User: The target is a bacterial AlpA family phage regulatory protein: MSQSPPALNVPSVGFMRLSQVLKIIPVGKTLWYAGVKEGRFPQPVKLGPRTAAYRVQDITALIERLGQNERVA
The starting design is an antibody Fv: VH: QVQLVESGGGLVKPGGSLRLSCAASGFTYRALAYTWIRQAPGQGLEWVSYILPFLGLTYYADSVKGRFTISRDNAKNSLFLQMNSLRVEDTAVYYCARIELGKGASVWGQGTTVTVSS VL: DIQMTQSPSSLSASVGDRVTITCRASQSIDDFLNWYQQKPGKAPKLLIYAADSLQSGVPSRFSGSGSGTDFTLTISSLQPEDFATYYCQQFYDELPGTFGQGTRLEIK

Here is the predicted structure of the unmutated complex.
Amino acid sequence: MSQSPPALNVPSVGFMRLSQVLKIIPVGKTLWYAGVKEGRFPQPVKLGPRTAAYRVQDITALIERLGQNERVA
Amino acid sequence: QVQLVESGGGLVKPGGSLRLSCAASGFTYRALAYTWIRQAPGQGLEWVSYILPFLGLTYYADSVKGRFTISRDNAKNSLFLQMNSLRVEDTAVYYCARIELGKGASVWGQGTTVTVSS
Amino acid sequence: DIQMTQSPSSLSASVGDRVTITCRASQSIDDFLNWYQQKPGKAPKLLIYAADSLQSGVPSRFSGSGSGTDFTLTISSLQPEDFATYYCQQFYDELPGTFGQGTRLEIK
């Protein structure tokens, strides 16, 4: 059985919409918004009047924290 | 190689308590989440509880809130479900499962049986 | 409250048949849908994640499609080992997401 980390489709630069984030970090919108409010997840950036997005570097940093290697003792 | 193993099931009377364990081994990277999912005899799958161990977040189905507590010992790679005030309708096979980034529940244990009967 | 409804509840098919199982969400869940296979006496296994992505080690005869409220699991050429119950599950809101009630597939 393979134990390789899953391949994730994260853009190298730019912004991600919430739907793109939740495909990678599938916690659901309710949990995501609560985490943003409490500072556990990155704050969104307004790109326009009705357009909110997340910086790729903020999402990448979160993914690295959540997906860090774990050695079996 | 990679494995989740549940234990702690058994026969218990209504109102009683049980503590389920799930030991994880062989994984070289962190899970997004661990979850307990149950299946009553002849029935479908029902989510019970969910923990994001590196964010310290826990969640419960309405049917078990206030009675069940999920926890994890990160040092031992062990997941627990403390079940109190058990009811007949809690009778099921209980599975632990691991949720990885970008996926659903990709690894499951083989289950442990809980029977609540007078 | 997102309810997931599967069709049919059960079906019988012959080896070599194309089989289609559907899952409908009570509201749009974009493509946040997973498919699982469960054989009798065994734990479920993940087949498809994010509506159409094949999990490692799953035969290519399995495929998923759909977005929004309507989703389909297809087995292009049914094999004897595909006898199982199939479940869909949404991950759109509240991460222990809702499962469908299951579809039992019998092989003739």
How does it sit?

Advisor: Heavy-chain Leu32 and light-chain Leu95 cover the target's loop around Pro26, with heavy-chain Leu101 on neighboring target Ile25. Heavy-chain CDR1 meets both target tails, and light-chain Asp31 pairs with target Lys23. Numbering is sequential along each chain. All structures and binding effects here are computed, not measured.

User: Is light-chain L95D predicted to bind more weakly or more strongly?

Advisor: More weakly, the prediction says. Leu95 rests against target Pro26 and Val27, and with Asp no reliable pose emerges. A charge probably suits that nonpolar patch poorly.

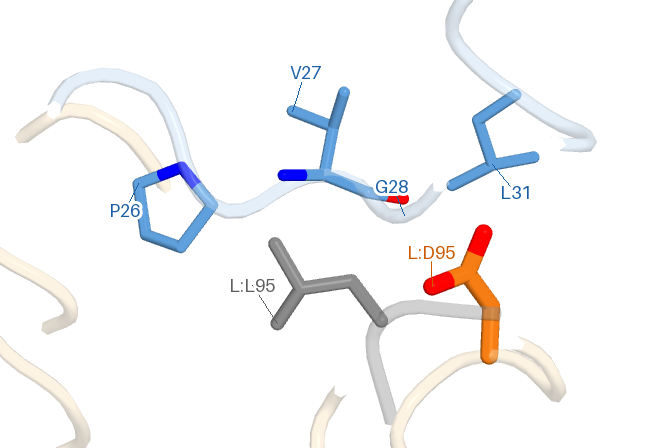
Light-chain L95D, overlaid on the earlier pose near target Pro26 and Val27, with the old side chain gray, the new orange and target residues blue. In every panel, a dashed line is a polar contact in that particular model; only those that persist from model to model count as bonds in the text.

User: Should I expect heavy-chain L32V/K103R with light-chain Y92D to boost binding?

Advisor: No, expect a steep decline. Leu32 covers target Ile25 through Val27, Lys103 meets target Pro6, and Tyr92 hydrogen-bonds to target Lys29. The variant cannot be placed confidently, and no single swap can be blamed.

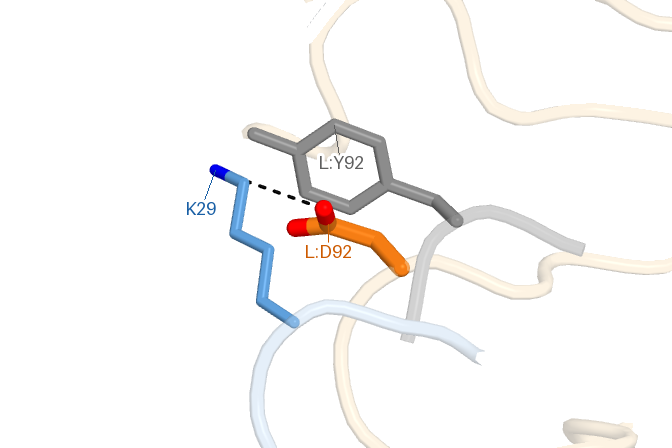
Light-chain Y92D beside target Lys29.

User: Is heavy-chain Y29F/A31S with light-chain D93G expected to increase affinity?

Advisor: No, a large decrease is expected. Tyr29 lies along target Gln3 through Pro6, while Ala31 and Asp93 make little contact. The pose becomes uncertain, which those contacts don't readily explain.

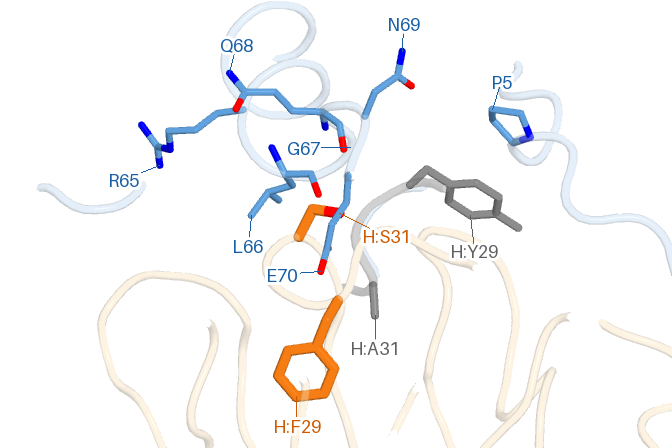
Heavy-chain Y29F/A31S, overlaid on the earlier pose near target Pro5 and Arg65 through Glu70.

User: Is heavy-chain G26V/L57I/L101F predicted to bind more weakly or more strongly?

Advisor: Much more weakly, by the prediction. Gly26 grazes the target's tails, Leu57 leans on target Arg40, and Leu101 on target Leu8, Ile25 and Leu66. The variant finds no dependable pose, and the swaps' effects can't be separated.

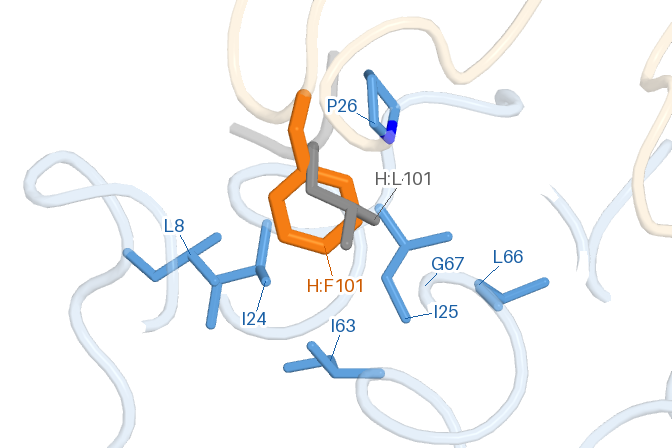
Heavy-chain L101F among target Leu8, Ile25, Ile63 and Leu66.

User: Should I expect heavy-chain L52N/F54G with light-chain F91I to help?

Advisor: No, expect a sharp drop. Leu52, Phe54 and Phe91 only skim the target, yet the pose becomes unreliable. Perhaps some of this bulk supports the antibody's own loops.

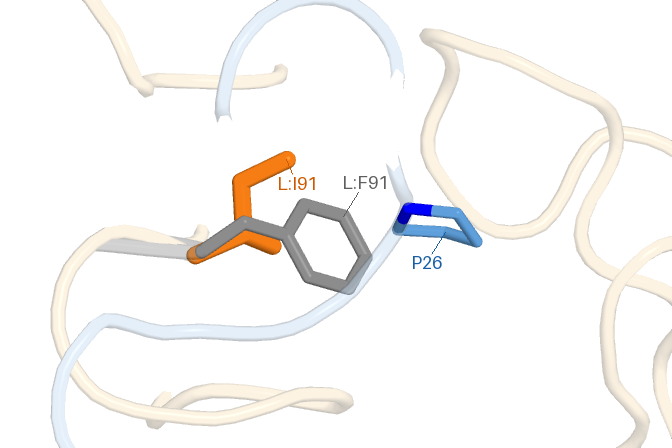
Light-chain F91I beside target Pro26.

User: Is heavy-chain Y29N/R30Q/L101Y expected to raise affinity?

Advisor: No, a large decrease is expected, with no convincing pose. Tyr29's ring leaves the target's N-terminal tail, Arg30 loses the side chain reaching target Arg65's backbone, and a hydroxyl enters Leu101's greasy site. Any of these could matter.

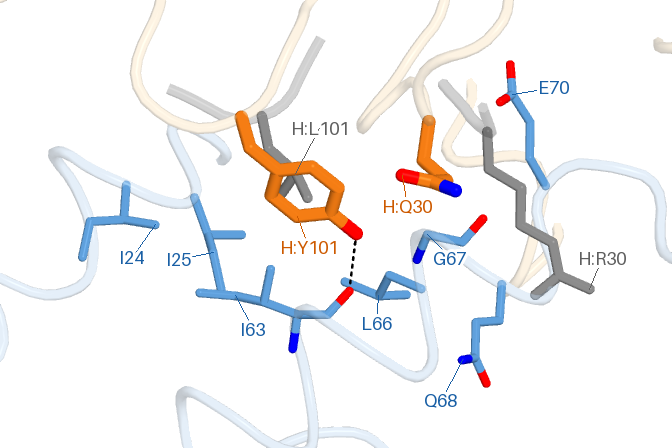
Heavy-chain L101Y/R30Q near target Ile25, Leu66, Gln68 and Glu70.

User: Is heavy-chain G102I with light-chain E94D predicted to bind more weakly or more strongly?

Advisor: More strongly, as modelled. Ile102 keeps the backbone hydrogen bond to target Ile24 and adds packing against target Pro6 and Leu8. Asp94, like Glu94, stays peripheral. Elsewhere, heavy-chain Leu32 gains target Leu66, while heavy-chain Arg30 loses its bonds to target Gln68. Added nonpolar contact may help, though neither swap is isolated. Both carry forward in the best design so far.

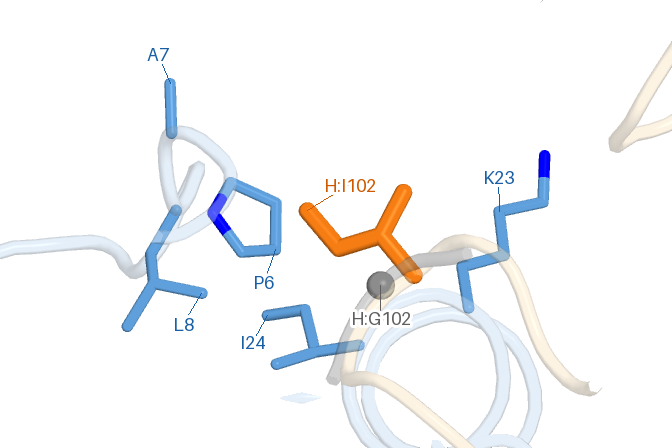
Heavy-chain G102I near target Pro6, Leu8 and Ile24.

User: Should I expect heavy-chain R30N with light-chain D93G to boost binding?

Advisor: No, expect a steep decline. In the best design so far, Arg30 forms a salt bridge with target Glu70, and Asp93 hydrogen-bonds to target Thr30. Removing both charged side chains plausibly explains why the variant has no settled pose.

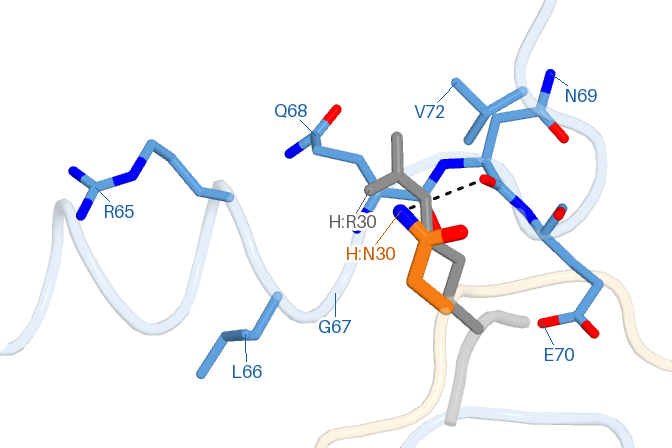
Heavy-chain R30N near target Gly67, Gln68 and Glu70.

User: Is heavy-chain E100I expected to increase affinity?

Advisor: No, a large decrease is expected, and the placement becomes doubtful. Glu100 only brushes target Gln3 and Pro26, so its contacts don't explain this.

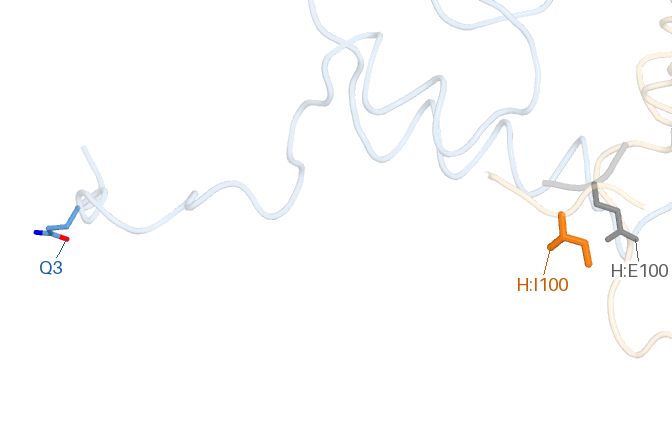
Heavy-chain E100I near target Gln3.

User: Is heavy-chain L101F alone predicted to bind more weakly or more strongly?

Advisor: More strongly, the prediction says. Phe101 keeps leucine's contacts with target Leu8, Ile24, Ile25 and Gln68, and also reaches Ile63 and Leu66. The ring seems to fill this hydrophobic pocket better, and it carries forward. Its earlier loss came with other swaps and a different background.

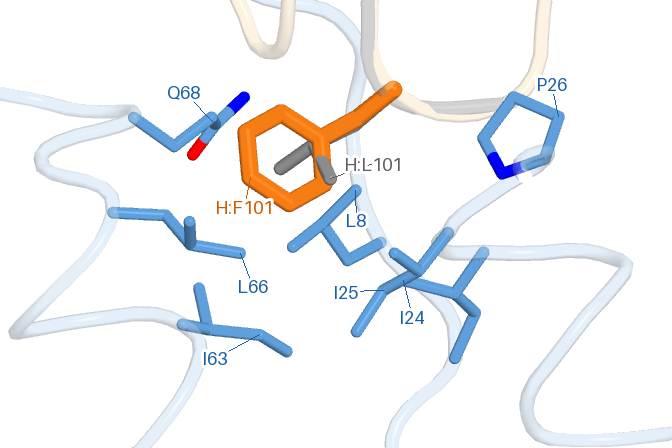
Heavy-chain L101F among target Leu8, Ile24, Ile25, Ile63 and Leu66.

User: Should I expect heavy-chain I99F with light-chain D93P to help?

Advisor: No, expect a large decline. Ile99 grazes target Pro26, and Asp93 bonds to target Thr30. Phenylalanine might crowd its loop, while proline has neither a carboxylate nor a backbone NH. No trustworthy pose remains to settle the cause.

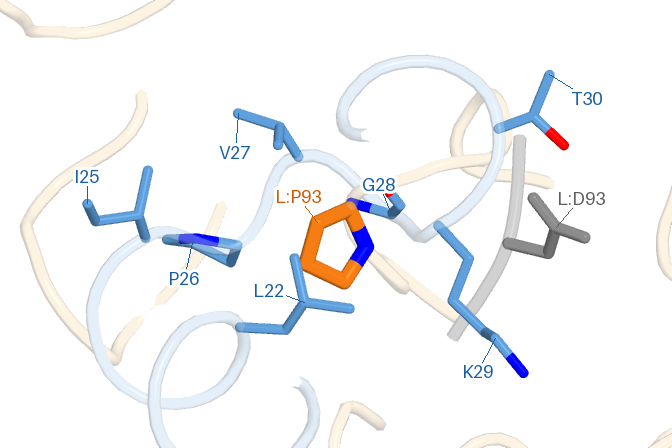
Light-chain D93P, overlaid on the earlier pose near target Gly28, Lys29 and Thr30.

User: Is heavy-chain L32F/L55D with light-chain D93G expected to raise affinity?

Advisor: No, a large decrease is expected, and the pose is unresolved. Leu32 nestles against target Ile25, Pro26 and Leu66, and Leu55 against target Phe41 and Leu66. Bulk or charge could disturb that packing, and Asp93's side chain, beside target Thr30, goes too.

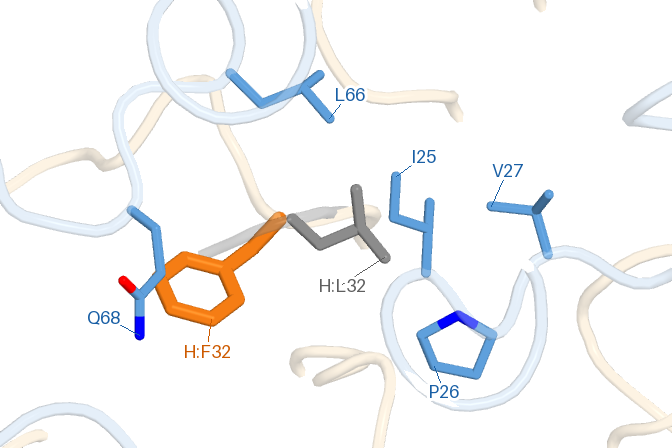
Heavy-chain L32F, overlaid on the earlier pose near target Ile25, Pro26 and Leu66.

User: Is heavy-chain F54K/I102G with light-chain Y92S predicted to bind more weakly or more strongly?

Advisor: More strongly, by the prediction. Where Phe54 made glancing contact, Lys54 hydrogen-bonds to target Arg65's backbone and lies along Leu66 through Gln68. Lysine may suit this helix end, where carbonyls are exposed. Gly102 and Ser92 shed side-chain contacts but keep backbone bonds to target Ile24 and Lys29, respectively. Heavy-chain Tyr34 also gains a hydrogen bond to target Glu70. The swaps share the credit and all carry forward.

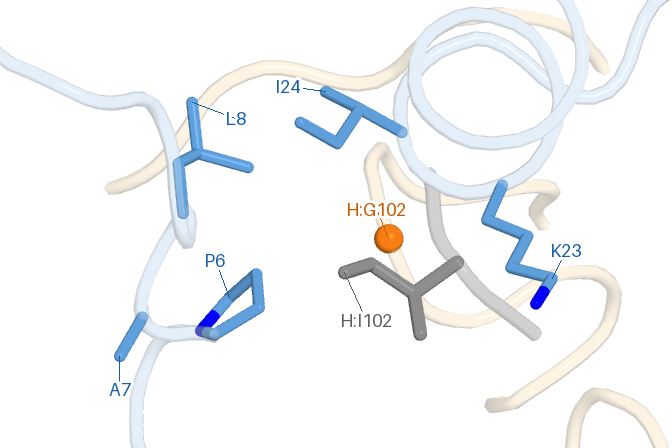
Heavy-chain I102G near target Pro6, Leu8 and Ile24.

User: Should I expect heavy-chain Y34F to boost binding?

Advisor: No, expect a sharp drop. Phe34 sits against target Gln68 and Glu70 but cannot hydrogen-bond to Glu70. Only the hydroxyl is removed, so that bond probably matters.

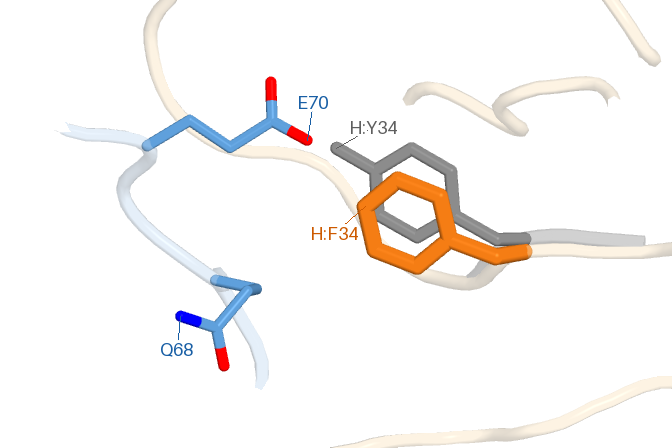
Heavy-chain Y34F beside target Gln68 and Glu70.

User: Is heavy-chain Y34N/L52V/L55M expected to increase affinity?

Advisor: No, a decrease is expected. Asn34 bonds to target Gln68 instead of Glu70, Val52 stays marginal, and Met55 adds target Arg40 to its contacts with Phe41 and Leu66. Losing the Glu70 bond may again contribute, though it isn't isolated here.

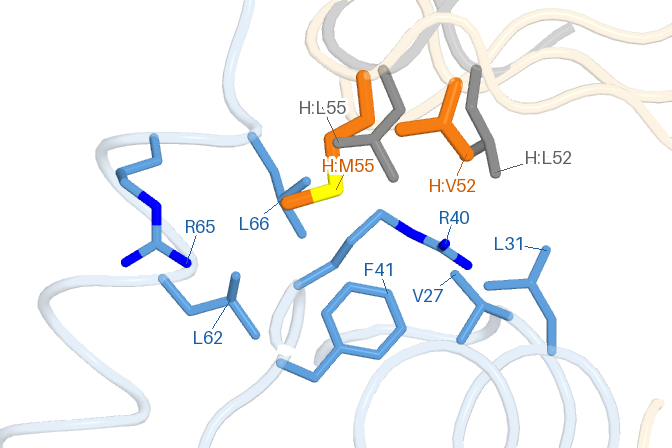
Heavy-chain L55M/L52V near target Arg40, Phe41 and Leu66.

User: Which design is best overall?

Advisor: The one with heavy-chain F54K/L101F and light-chain Y92S/E94D: VH: QVQLVESGGGLVKPGGSLRLSCAASGFTYRALAYTWIRQAPGQGLEWVSYILPKLGLTYYADSVKGRFTISRDNAKNSLFLQMNSLRVEDTAVYYCARIEFGKGASVWGQGTTVTVSS VL: DIQMTQSPSSLSASVGDRVTITCRASQSIDDFLNWYQQKPGKAPKLLIYAADSLQSGVPSRFSGSGSGTDFTLTISSLQPEDFATYYCQQFSDDLPGTFGQGTRLEIK
It is predicted to bind far better than the start, with moderate confidence in its interface.

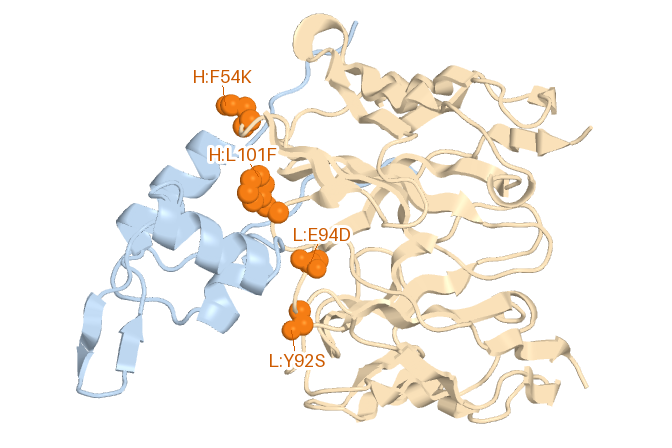
The final complex, with the target pale blue, the binder pale orange and side chains changed from the start as orange spheres.

User: What does this target want from a binder?

Advisor: The predictions favor hydrophobic side chains at the center: heavy-chain Phe101 in the target's Leu8, Ile25, Ile63 and Leu66 pocket, heavy-chain Leu32 and Leu55 around target Leu66, and light-chain Leu95 on target Pro26 and Val27.

Around that, they favor polar partners. Heavy-chain Tyr34, Arg72 and Arg98 hold target Glu70, heavy-chain Arg30 pairs with target Glu64, and heavy-chain Lys54 meets target Arg65's backbone. Light-chain Asp30 and Asp31 pair with target Lys29 and Lys23. Heavy-chain 102 and light-chain 92 bond through their backbones and can be small.

They argue against a negative charge at light-chain 95, removing heavy-chain Tyr34's hydroxyl, and isoleucine at heavy-chain 100. Replacing heavy-chain Arg30 or light-chain Asp93 also looks risky, though those swaps always come with others.